The target was a heme NO binding domain-containing protein from Gammaproteobacteria. Its binding site was largely helical, with many hydrophobic side chains alongside charged helix and loop residues. The binder was an 80-residue minibinder with four helices.

Target sequence: MIGIIQKVLMDLLVSTGGESLKQSVLQHAGLPPDMHFRIDQNYSDIDCLKLIDAAVVETGLSANEVYALYATAFINQVRDLFPRFFEISKTSEEFLMRQATVHAVMASGLQHSEDRKQVTDKFSATQLSPRLVRIDYRSPNLLCGLFKALVHEVSSIYNETVSISCTRCVKEGQSECSFNLQWPQSKSDQHQHVKIKVINPDD

Starting binder: QSFFERLLEIFEDFELPEEELKKGKKFLKKEFGYDFDDDDFDFEAVKLLAILIFGGSFFGFDDGKHFKKYVKELKKYLNQ

Modelled complex:
Amino acid sequence: MIGIIQKVLMDLLVSTGGESLKQSVLQHAGLPPDMHFRIDQNYSDIDCLKLIDAAVVETGLSANEVYALYATAFINQVRDLFPRFFEISKTSEEFLMRQATVHAVMASGLQHSEDRKQVTDKFSATQLSPRLVRIDYRSPNLLCGLFKALVHEVSSIYNETVSISCTRCVKEGQSECSFNLQWPQSKSDQHQHVKIKVINPDD
Amino acid sequence: QSFFERLLEIFEDFELPEEELKKGKKFLKKEFGYDFDDDDFDFEAVKLLAILIFGGSFFGFDDGKHFKKYVKELKKYLNQ
Repeated sequence: MIGIIQKVLMDLLVSTGGESLKQSVLQHAGLPPDMHFRIDQNYSDIDCLKLIDAAVVETGLSANEVYALYATAFINQVRDLFPRFFEISKTSEEFLMRQATVHAVMASGLQHSEDRKQVTDKFSATQLSPRLVRIDYRSPNLLCGLFKALVHEVSSIYNETVSISCTRCVKEGQSECSFNLQWPQSKSDQHQHVKIKVINPDD
Repeated sequence: QSFFERLLEIFEDFELPEEELKKGKKFLKKEFGYDFDDDDFDFEAVKLLAILIFGGSFFGFDDGKHFKKYVKELKKYLNQ
């Protein structure tokens, strides 16, 4: 896991229940209670999953509640530092499609074709029609719940409501999820189309 | 077109006002350990680090084994 994941989780734990909660969660996960996560480092996937599980146990919240709080904390930290990162997009759909492009371009920075394929196969976004996006997500860490929480949080930032439906769910230990993301269709798109037809010509 | 040029192109309208640039430089120096003493690349460096850290982690949060390689290549690119 990229170290920003664990750093944001630790910041959330401190803001929720002080240093004592952070230390209890680290200890429950079998990690040093004074452990420090750096955003420029990679850390064990297994240890990150233990931290998430420990946060569920120590807070008494559900996994989905922990994911929602994490998504809010992560997005708010990025918005506080780089509001432009979100403001260059007009809609949450546009933001998410840009993030999908970032993921694809990141893969192209890897030297070996097998590494590039491993990264590109993990995540893809396909525009099926206006305001309808299909996400295919393959993760050995089974973090589909975190992904859904991040999508809901991003949609909230743009004052939008997204419907997320699972079209292929990992129920039996599979590491793949497929989601349809649906936003309401704009009235202005329909009125503009109708208006153009009606106003044609008086030649 | 280089890898980093393609990343910047995705965010071509991503401009940082001076206040946000200062805040970003302070955060990235503290958390990332990068020195921003070269004014020629300050804006581009902060932009690329933000894209790598926040953009790259949004859907790639469990791609950590490749992340260190991206950081190493970025440091080389910025020191040209």

All structures and binding effects here were predicted from computer models, not measured. A script chose the swaps, and each mutant was compared with the parent sequence, meaning the best design up to that point. Swaps always refer to the binder, and the residues they touched belong to the target.

## Mutant 1: F67I

Binder Phe67, in helix 4, rested against the target's Ile2 and Asp40. With F67I in place, the target was predicted to be engaged about as well as by the parent sequence, which was retained. Isoleucine kept both contacts and added Gln41, suggesting that an aromatic ring was unnecessary here.

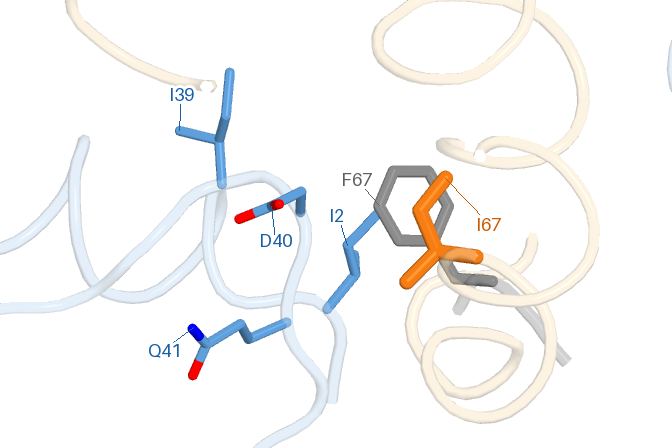
F67I near target Ile2, Asp40 and Gln41, with the old side chain gray, the new one orange and target residues blue. Each close-up shows one of several predicted models, with close polar atoms joined by dashes; the text follows the consensus of the predictions, so the two can differ.

## Mutant 2: A50V

Binder Ala50, in helix 3, touched target Phe82. Introducing A50V left the predicted affinity roughly conserved, and the swap was dropped. Valine reached target Phe85 as well, but binder Val46 lost Phe82, so the extra bulk may simply have traded contacts.

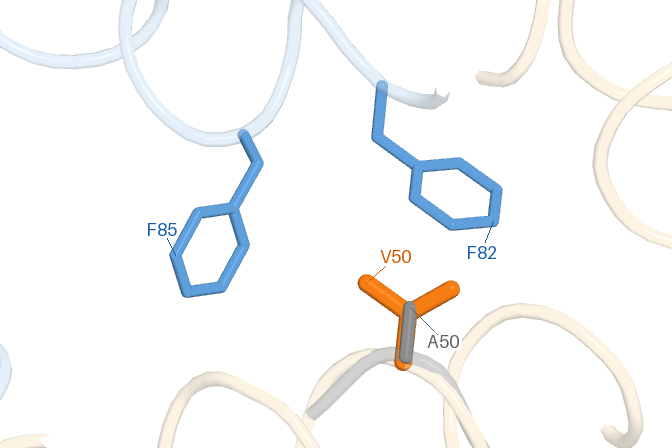
A50V beside target Phe82 and Phe85.

## Mutant 3: K65D and Y70F

In helix 4, binder Lys65 hydrogen-bonded to target Gln118, while Tyr70 lay against Met106 and Leu110 and hydrogen-bonded to the Met106 backbone. With both swaps, the binder was predicted to hold the target less firmly, and neither was kept.

Asp65 bonded to target Asn42 instead, and Phe70 preserved the packing but lacked the hydroxyl for a hydrogen bond. The charge reversal near acidic target residues may have hurt, though neither swap was tested alone.

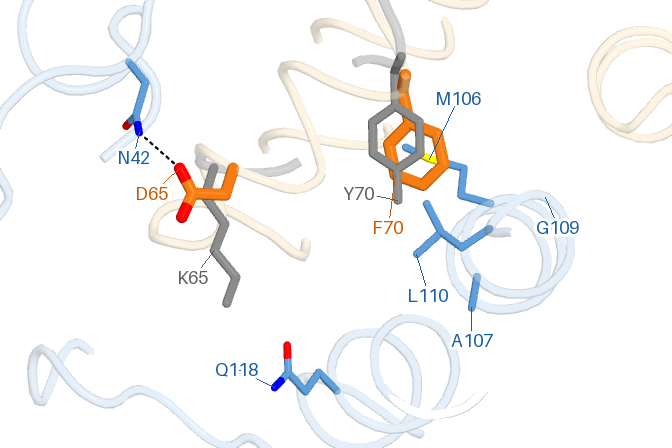
K65D and Y70F with target Asn42, Met106, Leu110 and Gln118.

## Mutant 4: G33Q and F61I

Both positions lay in binder loops. Gly33 grazed target Arg38, while Phe61 contacted Ile5, Tyr137 and Leu143 and made a backbone hydrogen bond with Ile2. Applied to the parent sequence, the pair was essentially binding-neutral in the model and was set aside.

Gln33 leaned on target Arg38 and gained a backbone hydrogen bond to Asp40. Ile61 lost the Ile2 bond and settled against His103, Phe123 and Tyr137. Gains and losses may have canceled.

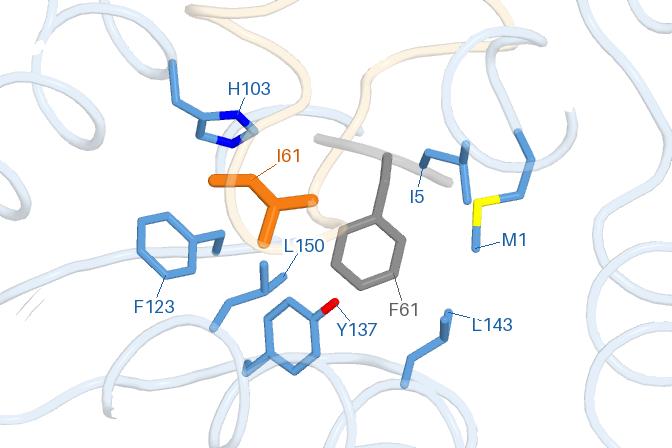
F61I among target Ile5, His103, Phe123, Tyr137 and Leu143.

## Mutant 5: K68R

Binder Lys68, in helix 4, had no lasting contact with the target. With K68R, predicted engagement matched that of the parent sequence, which stayed. Arginine only brushed target Asp40, Gln41 and Asn42, probably too lightly to matter.

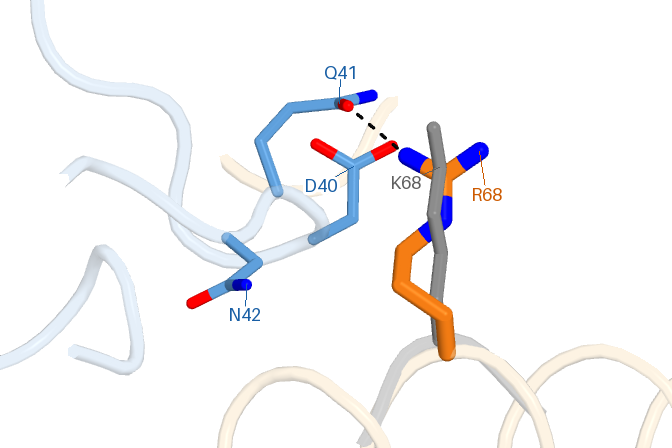
K68R near target Asp40, Gln41 and Asn42.

## Mutant 6: A50N

This swap replaced the small helix 3 alanine beside target Phe82 with a polar amide. A50N gave an improved predicted affinity and became part of the parent sequence.

Asn50 still touched Phe82 and also hydrogen-bonded to the backbone of target Leu81, something neither alanine nor valine could do with its side chain. Binder Phe11 gained a backbone hydrogen bond to target Arg84, and binder Glu12 formed a salt bridge with that arginine. The new polar contacts plausibly outweighed some lost packing.

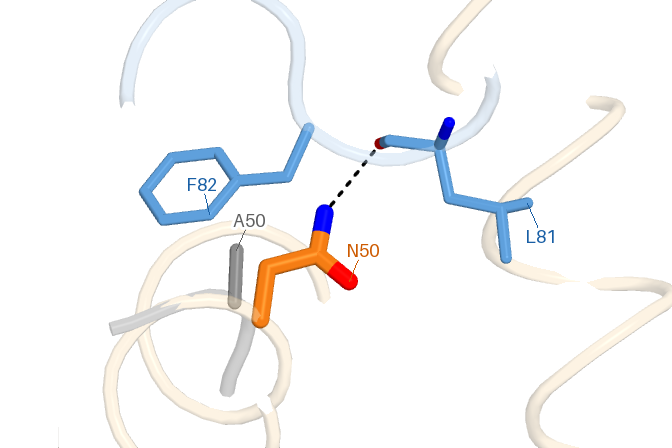
A50N beside target Leu81 and Phe82.

## Mutant 7: L7K and F61G

Binder Leu7, in helix 1, sat on target Val105 and Met106. The loop's Phe61 now touched Ile5, Leu143, Leu146 and Leu150, with its backbone bonded to Ile2. The double mutant was predicted to hold the target far less firmly and was discarded.

No reliable bound arrangement emerged, leaving its contacts unknown. Either a charge on a hydrophobic patch or the removal of a large nonpolar side chain could have been responsible.

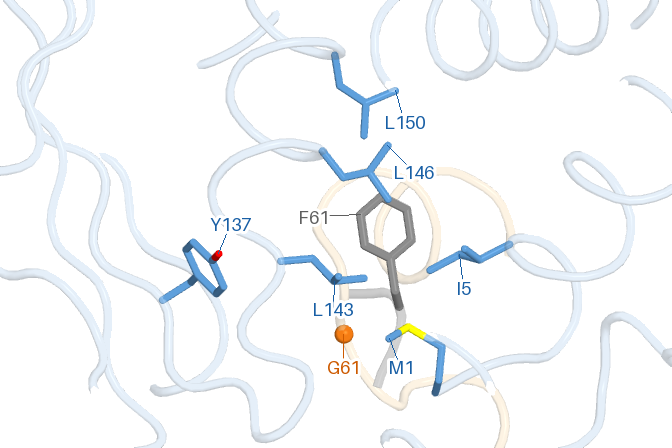
F61G with target Ile5, Leu143, Leu146 and Leu150.

## Mutant 8: D13E and F27V

Binder Asp13, in a loop, skimmed target Arg84, while Phe27 in helix 2 spanned Ile39 and Leu81. Together, the swaps strongly disfavored predicted binding and were not adopted.

Glu13 found no stable partner. Val27 kept Leu81 but lost Ile39, and neighboring binder Glu31 and Phe32 also lost contacts. The shortened side chain at 27 was the likelier cause, although it was not isolated.

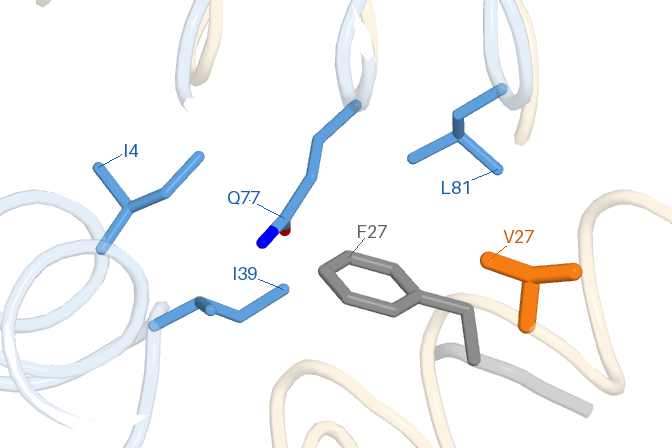
F27V with target Ile39 and Leu81.

## Mutant 9: L16F

Binder Leu16, in the loop after helix 1, had no consistent target contact. With L16F in place, modelled engagement was worse than with the parent sequence, so leucine stayed.

The new ring reached target Phe82 and Arg84, but binder Phe11 lost its Phe82 contact and Arg84 hydrogen bond, and the Glu12 salt bridge disappeared. The ring seemed to compete for an occupied surface.

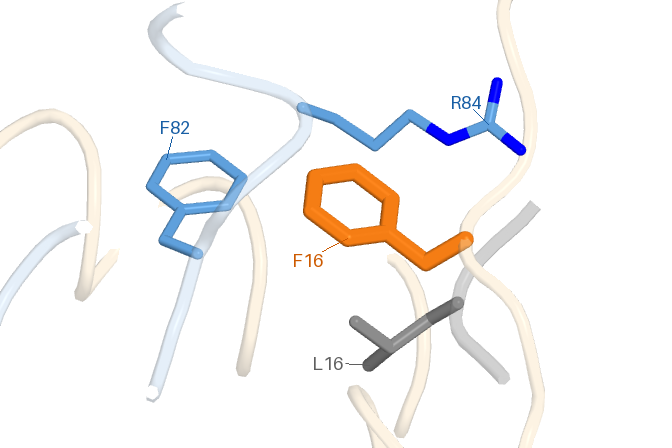
L16F beside target Phe82 and Arg84.

## Mutant 10: K75R

Binder Lys75, in helix 4, formed a salt bridge with target Asp40. K75R left the computed affinity about the same and was not carried forward. Arginine made no persistent target contact, which suggested that this bridge contributed little.

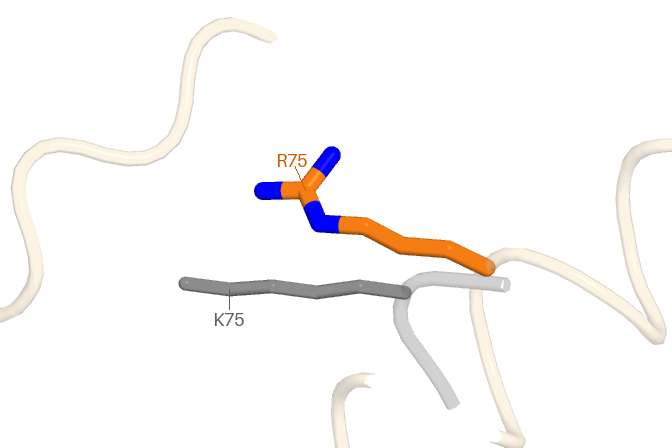
K75R, with the old binder overlaid on the new pose and no target residue close enough to draw.

## Mutant 11: L28F and F58M

Binder Leu28, in helix 2, only just reached target Ile39. Phe58, in helix 3, nestled among Phe74, Ile75, Phe85, Phe95, Gln99, Leu150 and Val154, with backbone hydrogen bonds to Gln99 and His103. With both swaps, the binder was predicted to hold the target more firmly, and both entered the parent sequence.

Phe28 packed against Ile39. Met58 kept most of its hydrophobic neighbors but gave up Gln99, His103 and Val154, while binder Phe54 gained target Phe74. Better coverage of Ile39, a more flexible side chain in the pocket, or both could explain the gain.

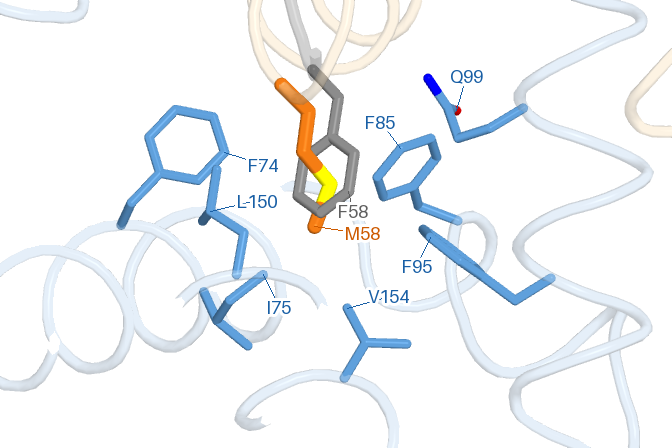
F58M among target Phe74, Ile75, Phe85, Phe95 and Leu150.

## Mutant 12: F59Q

Binder Phe59, in the loop after helix 3, contacted target Leu96, Gln99, Phe123, Phe147, Leu150 and Val151. Applied to the parent sequence, F59Q heavily disfavored binding in the prediction and was rejected.

Glutamine left that pocket and hydrogen-bonded to target His103. This was a lone swap, so the likely lesson was that a polar contact could not replace the ring's hydrophobic packing.

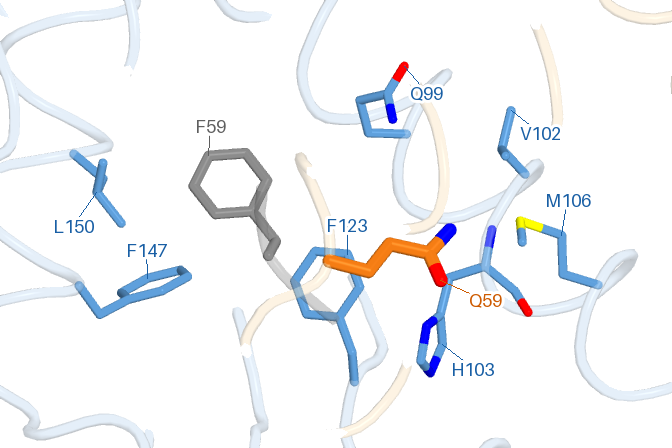
F59Q with target His103, Phe123, Phe147 and Leu150.

## Mutant 13: F14V and Y70L

Binder Phe14, in a loop, lay against target Arg84, and Tyr70 still held Met106 and Leu110 from helix 4. With both swaps, the target was expected to be engaged about as well as before, and the parent sequence stood.

Val14 touched target Phe82, Arg84 and Ile88. Leu70 lost the Met106 hydrogen bond but kept the packing and added Gly109. That bond therefore looked dispensable, making K65D the stronger suspect in mutant 3.

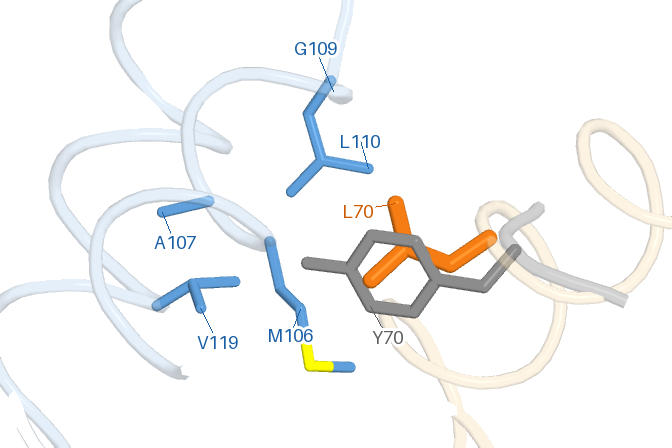
Y70L with target Met106, Gly109 and Leu110.

## Mutant 14: E12W and F27R

Binder Glu12 reached from its loop to touch target Ile88 and form a salt bridge with Arg84, while Phe27 in helix 2 covered Ile39 and Leu81. The pair severely compromised predicted affinity and was abandoned.

Trp12 had no steady partner. Arg27, like valine earlier, retained only Leu81, and binder Phe28 lost Ile39 too. This again implicated position 27, but the missing salt bridge could have shared the blame.

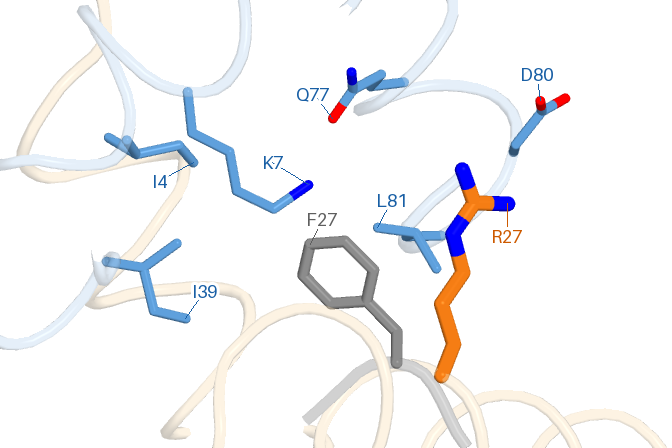
F27R with target Ile39, Asp80 and Leu81.

## Mutant 15: E20S

Binder Glu20, in helix 2, rested on target Pro83. With E20S, the binder was predicted to hold the target about as firmly, and the swap was left out. Serine hydrogen-bonded to the target's Asp80 backbone and touched Leu81, while binder Pro17 took over Pro83, apparently an even exchange.

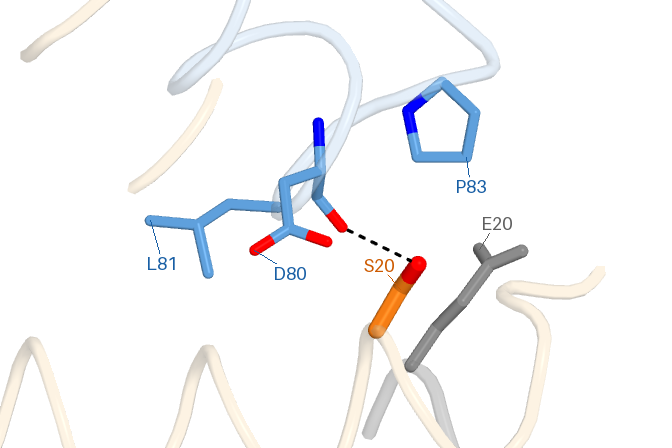
E20S near target Asp80, Leu81 and Pro83.

## Mutant 16: F3Y and F59Y

Binder Phe3, in helix 1, covered target Val105, Met106 and Gly109, while Phe59 filled the pocket around Phe123 and Phe147. Adding a hydroxyl to each ring sharply disfavored modelled binding, and neither swap was kept.

The model could not place this mutant with confidence. A buried hydroxyl at 59 would fit the poor showing of polar glutamine there, but F3Y could also have contributed.

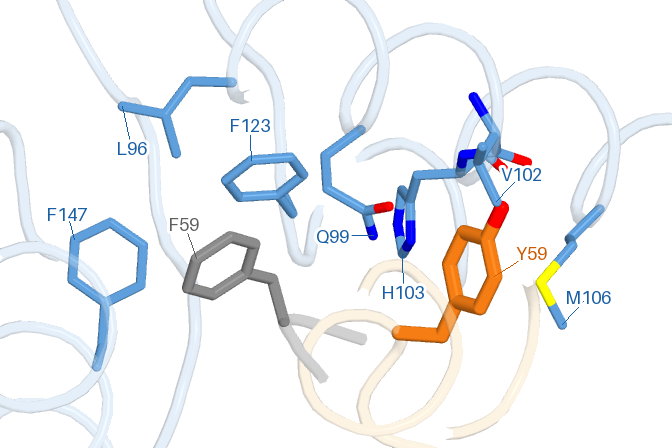
F59Y overlaid on the earlier design's pose, with target Leu96, Gln99, Phe123 and Phe147.

## Mutant 17: K65N and F67M

In helix 4, binder Lys65 now formed a salt bridge with target Asp115, and Phe67 touched Ile2. With both swaps in place, predicted engagement was on a par with the parent sequence, which remained unchanged.

Met67 kept the Ile2 contact, and Asn65 hydrogen-bonded to target Asn42, as aspartate had. Position 65 thus seemed to tolerate losing its positive charge better than gaining a negative one, though both tests involved a second swap.

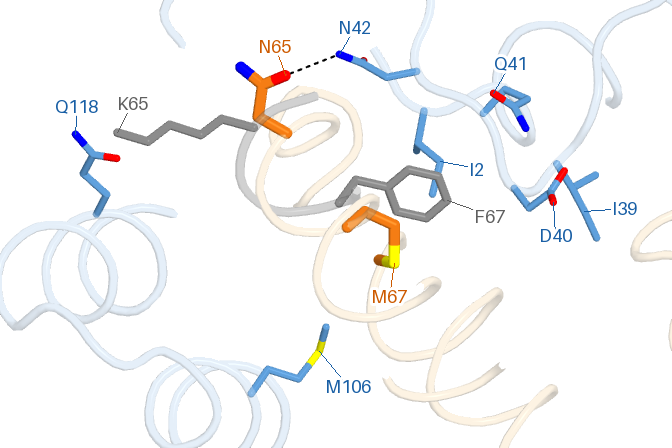
K65N and F67M with target Ile2, Asn42 and Gln118.

## What the target wanted

The best design carried L28F, A50N and F58M. It was predicted to bind better than the starting binder, with a confidently modelled interface.

Final binder: QSFFERLLEIFEDFELPEEELKKGKKFFKKEFGYDFDDDDFDFEAVKLLNILIFGGSMFGFDDGKHFKKYVKELKKYLNQ

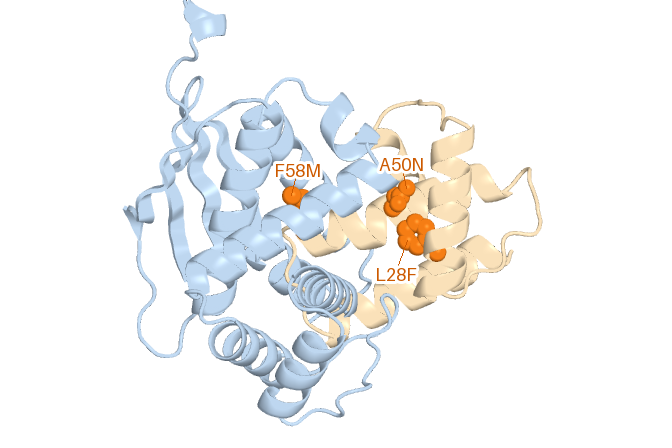
The final complex, with the target pale blue, the binder pale orange and side chains that differ from the start as orange spheres.

The predictions favored a hydrophobic center: binder Phe59 against target Phe123 and Phe147, flanked by Phe54, Met58 and a sizeable nonpolar residue at 61. They also favored nonpolar helix 1 residues over target Val102, Val105 and Met106, and binder Phe27 and Phe28 over target Ile39, although the evidence there came from paired swaps. The clearest polar gain was binder Asn50 bonding to the target's Leu81 backbone. Binder positions 14, 20, 67, 68, 70 and 75 looked more forgiving.

The models argued against a polar side chain at binder position 59 and a bulky ring at 16. Less conclusively, they discouraged a small or charged residue at 27, lysine at 7, glycine at 61 and a negative charge at 65.